# A minibinder against the strand edge of a FeoA-like domain

The binder covers a surface made of an exposed β-strand edge, the loops around it and one face of a neighboring helix. That surface belongs to a bacterial ferrous iron transporter FeoA-like domain-containing protein. All structures here are modeled, so every effect on binding is a prediction, not a measurement.

Target sequence: MTHDKKKTPKILALVQAPPGVPLKLVSIDGGQGVRQRLFALGLHIEDTIELQSQAILRGPVLVHNLASNTSIALGRGVAQKIVVERLDER

Starting binder, 71 residues: SEFFAVEIYFNGGEKVVFYADEGDKERIDKLMKNVDKYDIDIVIKKVSPEEYKKYKKERRKGLKLLEKLLQ

This is the structural model for those sequences.
Amino acid sequence: MTHDKKKTPKILALVQAPPGVPLKLVSIDGGQGVRQRLFALGLHIEDTIELQSQAILRGPVLVHNLASNTSIALGRGVAQKIVVERLDER
Amino acid sequence: SEFFAVEIYFNGGEKVVFYADEGDKERIDKLMKNVDKYDIDIVIKKVSPEEYKKYKKERRKGLKLLEKLLQ
């Protein structure tokens, strides 16, 4: 894990978030097709999610939805369109 | 022992669901690492043993699909 915490803004792209930190899904920066695709996968605005640790740095993005206790694997192109807010208190 | 529903979403909107147990985790992890290659999305949900038993015969069909995708 890199130590770039000092440069991590409160609201950021999912793919730039630290893994294992609770995040709120605040927006999806894509067209209606991307929005519908993510909704069908159980990813909704205001859901609390976590980026899971992964061995592949530029590969698929693994997300855990804490509300539904589901794990979701997304292609990186779609994942780059998800905007989140860090919910960590420290 | 945990049991899972593995849902594979294809770009055309088609969805395939198969049921898995902890013994399938390595193959599922390989599939998850290849979602960009196949233009799919994967959702994994924990399910009850009762649900797993009810749909276990669909597991064979899903495992064949998984093996085909991992080639």

The binder's third strand pairs with the target's edge, Ile42 and Ile44 making backbone hydrogen bonds to target Ala73 and Ser71. On one side, the binder's first helix lies over target Pro60, Leu62, Ala73 and Gly75. On the other, its sheet meets the target helix at Arg37, Ala40 and Leu41. Each design is built from the baseline, the best binder so far, and compared with it.

## The contacts around the paired strands

Met32→Gln + Ile42→Gln is built from the starting baseline and is predicted to be a far weaker binder. In the baseline, Met32 rests on target Leu62 and Ala73, while Ile42 pairs with Ala73. The variant cannot be placed reliably on the target. Putting polar amides at two hydrophobic positions is a plausible cause, though the mutations cannot be judged separately.

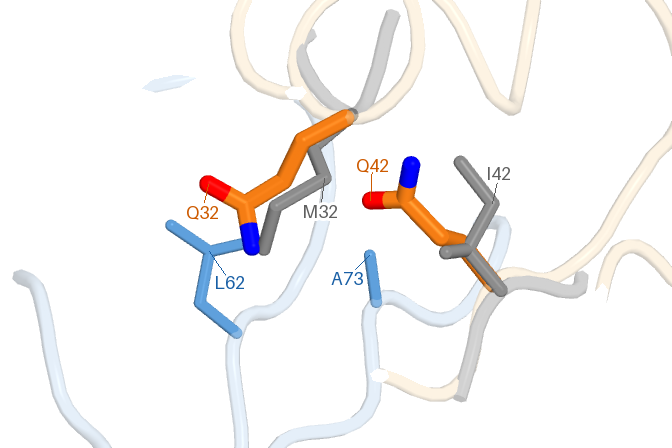
Met32→Gln + Ile42→Gln near target Leu62 and Ala73, with old side chains in gray, new ones in orange and target residues in blue. Only one of the repeated predictions is pictured each time, with dashes for its possible hydrogen bonds; a bond that most other predictions lack is treated as absent in the text.

The predicted effect of Tyr9→Met is weaker binding. Tyrosine, in the binder's first strand, touches target Leu41 and hydrogen-bonds to the backbone of Ala40. Methionine lies against both residues without that bond, so the loss may come from the missing polar group or from trading a rigid ring for a flexible chain.

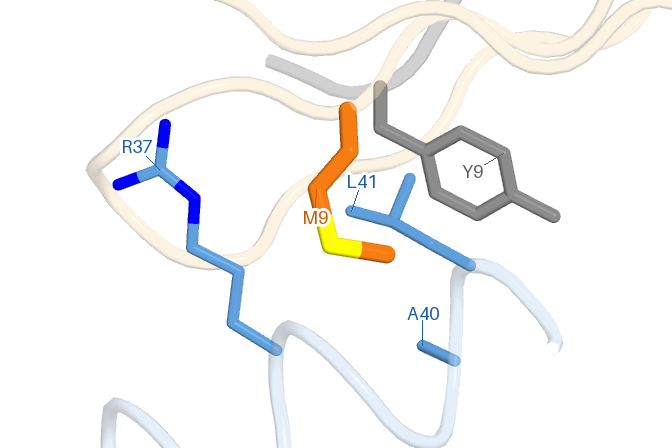
Tyr9→Met beside target Arg37, Ala40 and Leu41.

With Asp36→Glu + Asp41→Thr, predicted binding is greatly diminished. Binder Asp36 sits against target Gly75 and bonds to the Arg76 backbone, while Asp41 forms a salt bridge with target Arg37 and touches Leu41. No dependable complex emerges. Glutamate may overreach and threonine lacks the charge for a salt bridge, so either could be responsible.

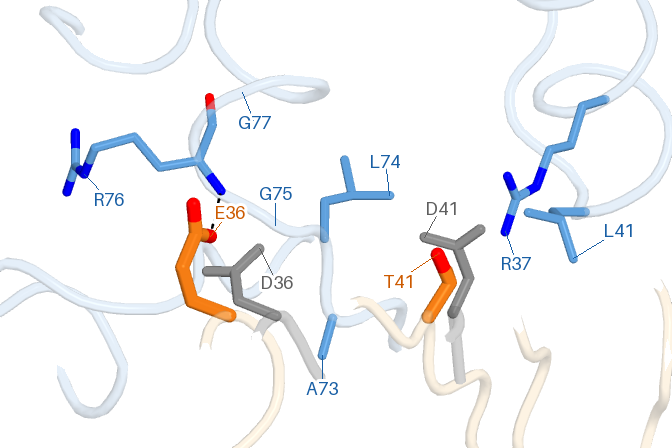
Asp36→Glu + Asp41→Thr among target Arg37, Leu41, Gly75 and Arg76.

Val35→Met against the baseline gives the predicted advantage to the baseline. Valine, on the binder's first helix, meets the ring of target Pro60. With methionine the binding mode is uncertain, which suggests that this spot suits a compact side chain.

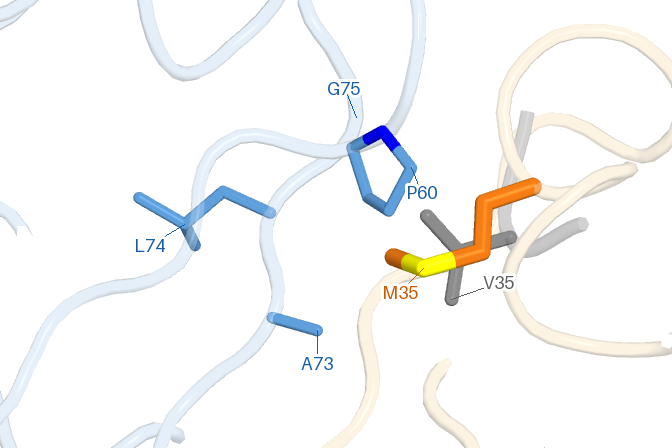
Val35→Met near target Pro60, Ala73, Leu74 and Gly75.

As a result of Val35→Met + Ile44→Ala, expected affinity decreases. This design alters both the contact with target Pro60 and the residue paired with target Ser71, and its placement is again unresolved. Alanine can still make backbone bonds but favors strands less than isoleucine. Since Val35→Met is unfavorable alone, alanine's share is unclear.

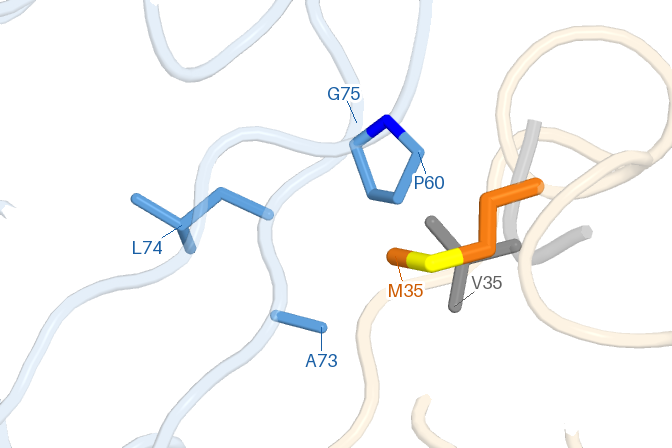
The Val35→Met mutation of this pair, with target Pro60 and Ala73 through Gly75.

The Asp36→Tyr + Ile40→Asp design is modeled as a much weaker binder than the baseline. It replaces the aspartate bonded to the target Arg76 backbone with a bulky ring, and adds charge at a binder loop position that only grazes target Arg37. The model finds no settled arrangement, so crowding at the target loop is only a possible explanation.

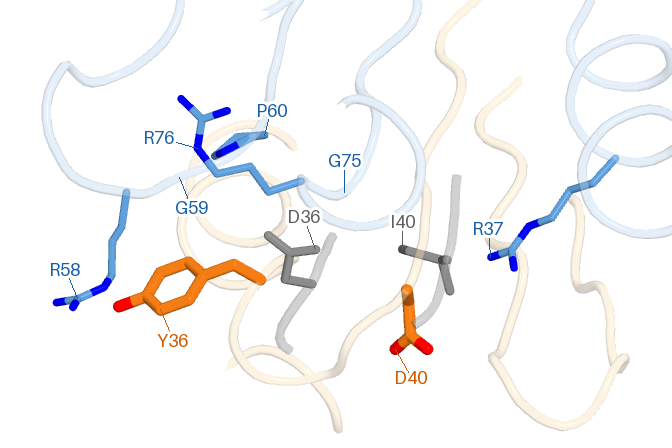
Asp36→Tyr + Ile40→Asp near target Arg37, Pro60, Gly75 and Arg76.

The expected effect of Asp41→Phe + Lys45→Asn is that binding gets far weaker. These binder residues flank the strand pairing, Asp41 bridging to target Arg37 and Lys45 leaning on target Thr70. Phenylalanine cannot form that salt bridge and asparagine has less reach than lysine, but the complex is too uncertain to show what replaces either contact.

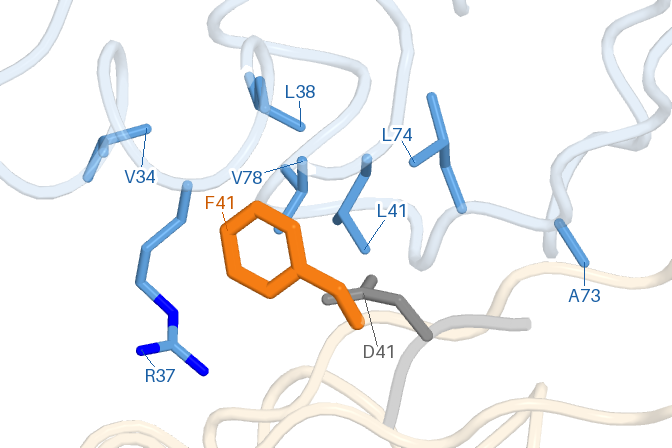
Asp41→Phe among target Val34, Arg37, Leu38, Leu41 and Val78.

In the Val35→Trp design, computed binding is sharply diminished. The small side chain against target Pro60 becomes a large double ring, and the binder no longer docks convincingly. Together with the methionine result, this points to limited room.

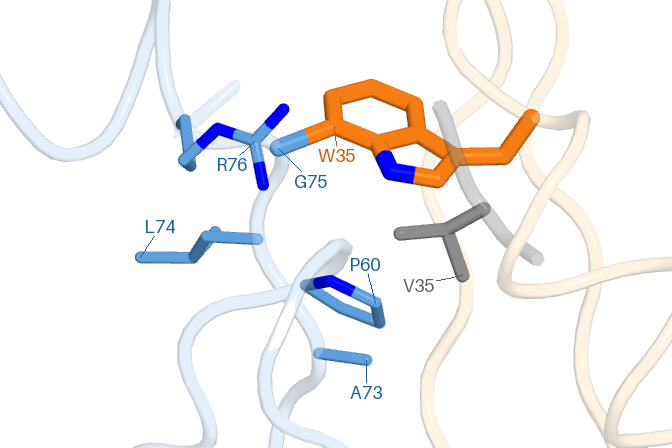
Val35→Trp near target Pro60 and Ala73 through Arg76.

Between Met32→Tyr and the baseline, the prediction strongly favors the baseline. Methionine can bend to fit target Leu62 and Ala73, whereas tyrosine yields no well-defined complex. A broad, rigid ring probably fits poorly between the binder helix and the target sheet.

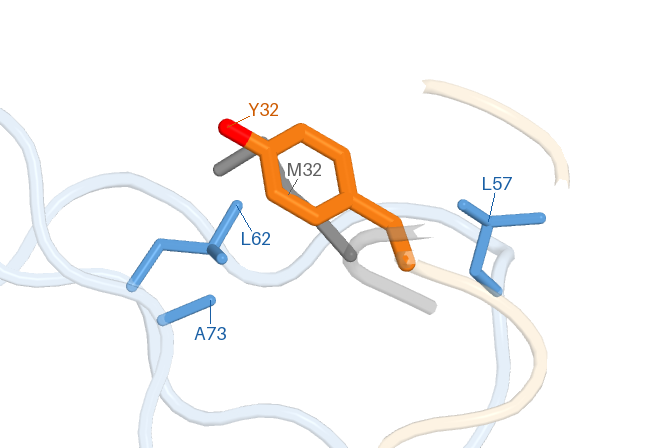
Met32→Tyr facing target Leu57, Leu62 and Ala73.

## The strand edge at target Ser71 and Ala73

With Ile42→Val + Ile44→Val, predicted affinity increases greatly, and this design becomes the baseline. Both valines keep the backbone bonds to target Ala73 and Ser71. The gains appear elsewhere: the backbones of binder Tyr9 and Phe10 now bond to target Arg37, and Tyr9 also presses on target Ala40. Valine retains isoleucine's strand-favoring branch with less bulk, which may let the binder seat more closely. Neither mutation is tested alone.

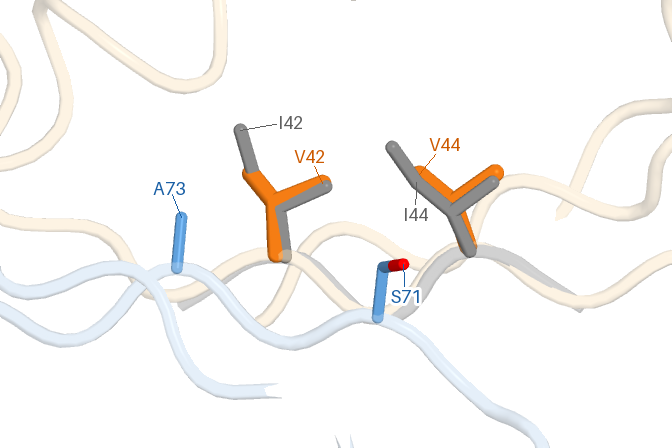
Ile42→Val + Ile44→Val opposite target Ser71 and Ala73.

Met32→Lys, built on the new baseline, is predicted to bind about as well and is not carried forward. Methionine now lies along target Ser71, Ile72 and Ala73. Lysine keeps the Ala73 contact and hydrogen-bonds to Ser71, while binder Asp41 gains contact with target Leu74. Its long, flexible chain seems able to stand in for methionine.

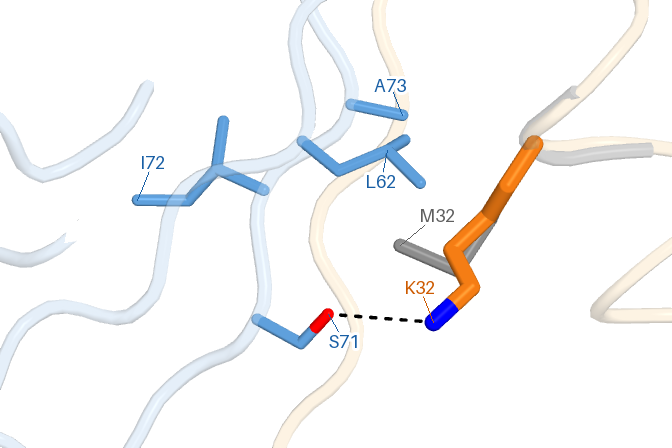
Met32→Lys beside target Leu62, Ser71, Ile72 and Ala73.

## The face of the target helix

The predicted effect of Gly13→Arg is that binding gets neither stronger nor weaker, so glycine stays. This binder loop position hardly reaches target Arg37, and arginine finds no lasting partner. Binder Val35 gains contact with target Leu74, but the bonds from Tyr9 and Phe10 to target Arg37 and from Asp41 to target Gly75 disappear. The contacts do not explain the tie.

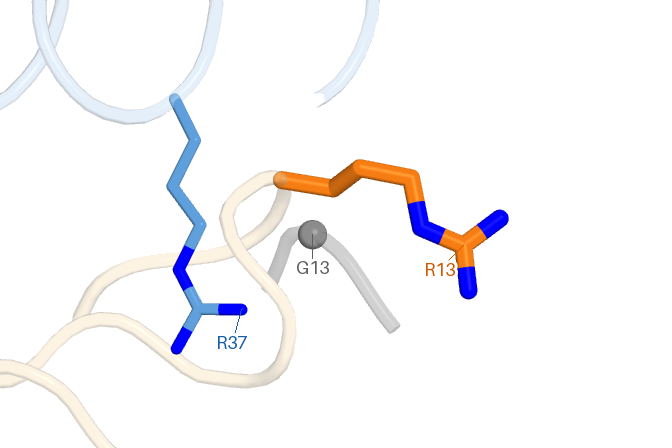
Gly13→Arg near target Arg37.

With Tyr9→His, predicted binding is enhanced, and histidine joins the baseline. It keeps the packing against target Ala40 and Leu41, although the model lacks tyrosine's hydrogen bonds to Arg37 and Ala40. Those bonds therefore seem dispensable. Given the earlier methionine result, a compact ring may be what suits this helix face.

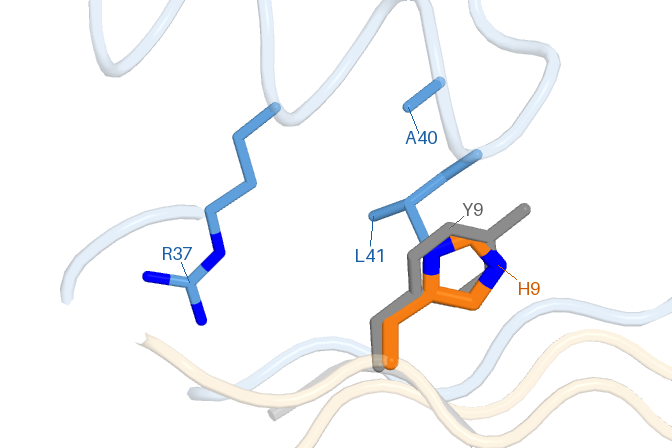
Tyr9→His against target Arg37, Ala40 and Leu41.

## The binder's third strand and first helix

Val42→Glu + Lys46→His against the baseline leaves a large predicted advantage with the baseline. Binder Val42 pairs with target Ala73, while Lys46 has no persistent contact. The variant's position on the target is unresolved. A charge in the paired strand, near hydrophobic target residues, is the likelier cause, but it is not isolated here.

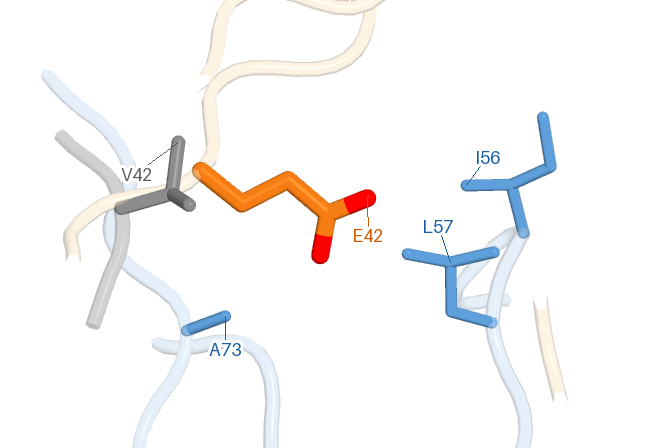
Val42→Glu near target Ile56, Leu57 and Ala73.

As a result of Asp41→Pro + Lys46→Phe, computed affinity falls steeply. Unlike binder Lys46, Asp41 is closely engaged, bridging to target Arg37, touching Leu41 and bonding to the Gly75 backbone. No trustworthy complex remains. Proline removes the charge and may distort the strand, though phenylalanine could contribute too.

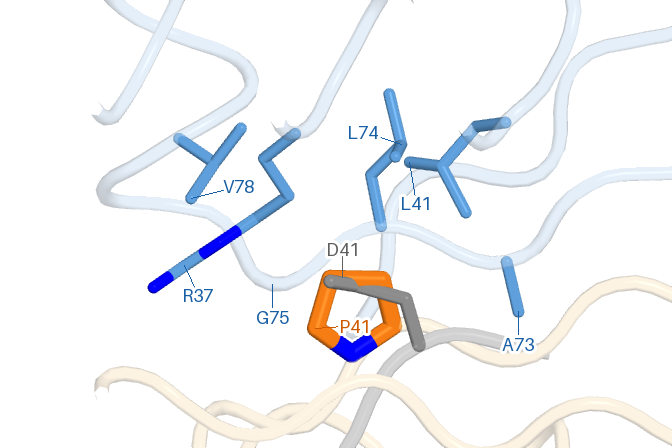
Asp41→Pro among target Arg37, Leu41, Leu74 and Gly75.

The Glu7→Asp + Met32→Val design is predicted to be a weaker binder than the baseline. Binder Glu7 only brushes target Ala40, and the shorter aspartate makes no consistent contact. Val32 touches target Leu62 and Ala73 but gives up Ser71 and Ile72, while binder Val43 picks up target Thr70. Reduced reach at either mutated position may account for the decline.

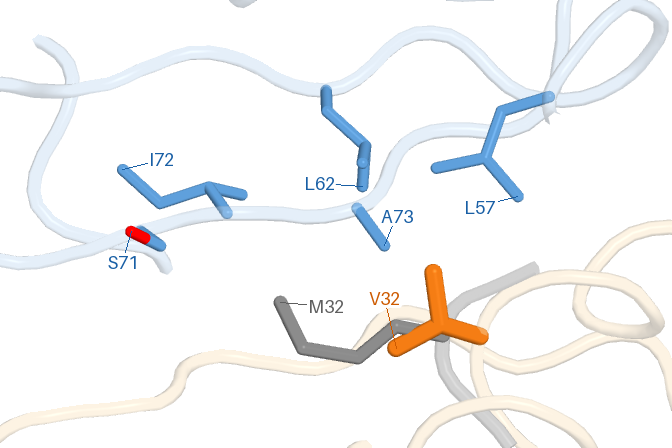
Met32→Val beside target Leu57, Leu62 and Ser71 through Ala73.

With Val42→Ile + Val44→Ile, the predicted effect is weaker binding. Restoring the isoleucines preserves the pairing with target Ala73 and Ser71, yet binder His9 loses its contact with target Ala40, and Met32 its contact with Ser71. This supports the idea that bulk on this strand affects how both flanks seat.

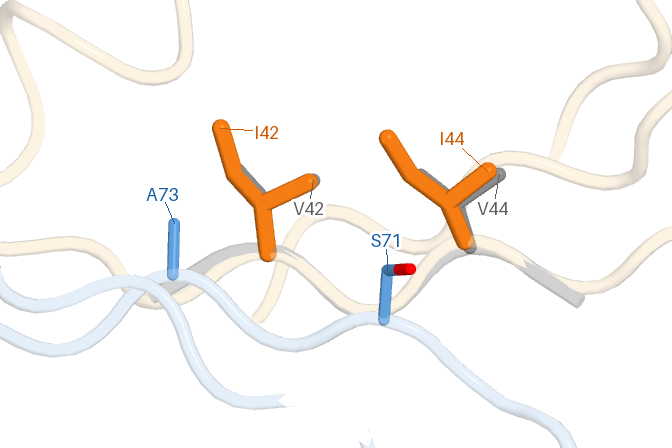
Val42→Ile + Val44→Ile opposite target Ser71 and Ala73.

## The binder's first strand and adjoining loop

In the His9→Tyr + Asn34→Met design, modeled binding is diminished. Tyrosine still covers target Ala40 and Leu41 and regains its bond to the Ala40 backbone, but binder Asp41 loses its bond to target Gly75. On the binder helix, Asn34 skims target Pro60, whereas methionine holds no stable contact. The result agrees with the earlier preference for histidine, although Met34 may share the cost.

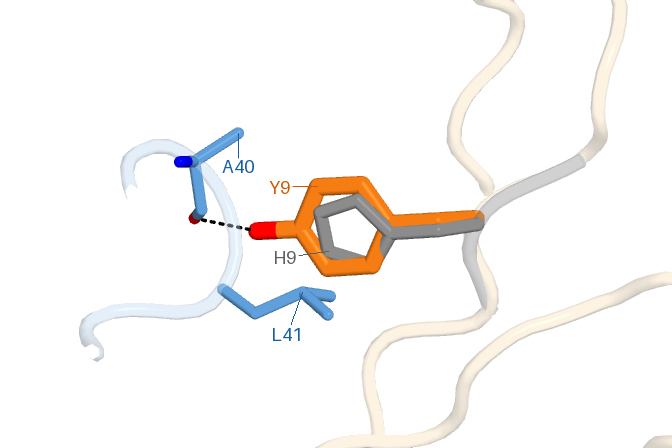
His9→Tyr beside target Ala40 and Leu41.

Asn11→Tyr + Gly12→Lys against the baseline gives the predicted advantage to the variant, and both mutations are kept. Binder Asn11 scarcely meets target Arg37, while tyrosine lies against it. Position 12 has no regular target contact before or after. Aromatic rings pair well with arginine's flat, charged end, which may explain the gain, but lysine could also affect the loop's shape.

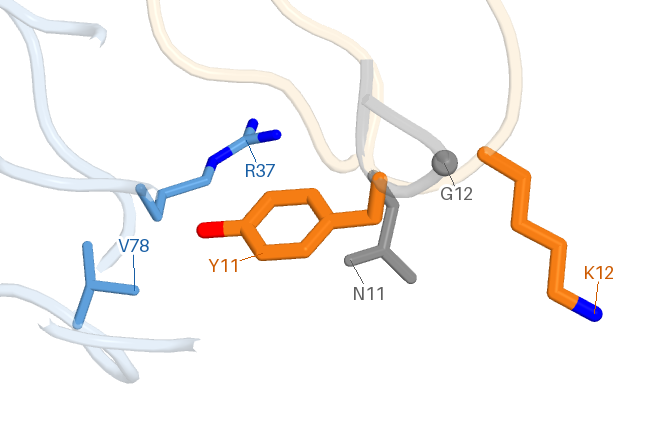
Asn11→Tyr + Gly12→Lys near target Arg37 and Val78.

## The whole interface

The best design overall carries Tyr9→His + Asn11→Tyr + Gly12→Lys + Ile42→Val + Ile44→Val. It is predicted to bind far better than the start, and its interface is modeled with confidence.

Final binder: SEFFAVEIHFYKGEKVVFYADEGDKERIDKLMKNVDKYDIDVVVKKVSPEEYKKYKKERRKGLKLLEKLLQ

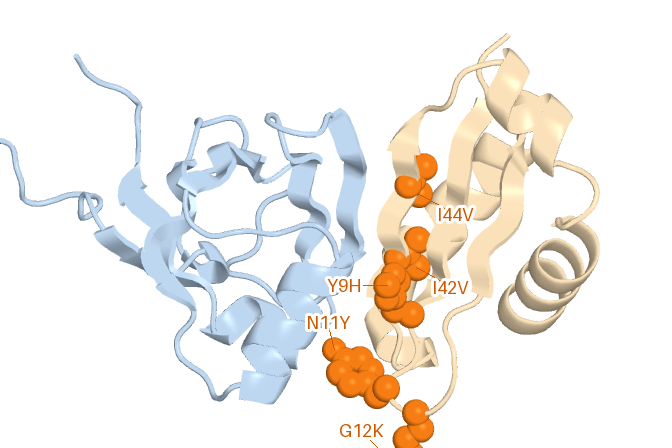
The final complex, with the target in pale blue, the binder in pale orange and side chains that differ from the start as orange spheres.

The predictions favor a binder strand paired with target Ser71 and Ala73, with small, branched valines at binder positions 42 and 44. On the strand's other face, Val43 covers target Leu41 and Ile72, and Lys45 rests on target Thr70. The favored designs also retain Asp41 for target Arg37 and Gly75, and Asp36 for the target Arg76 backbone, although both aspartates are only ever mutated alongside another residue.

On the binder helix, the models prefer compact valine at 35 against target Pro60, and a long, flexible side chain at 32, either methionine or lysine. Facing the target helix, they prefer His9 over tyrosine, and tyrosine over methionine, followed by a Tyr11–Lys12 loop. Target Arg37 then meets a carboxylate, an aromatic ring and the backbone of binder residues 9 and 10.

The predictions argue against larger side chains at binder position 35, tyrosine at 32 and the isoleucine pair at 42 and 44. On the less direct evidence of paired mutations, they also discourage polar or charged residues at 42 and any replacement of Asp36 or Asp41.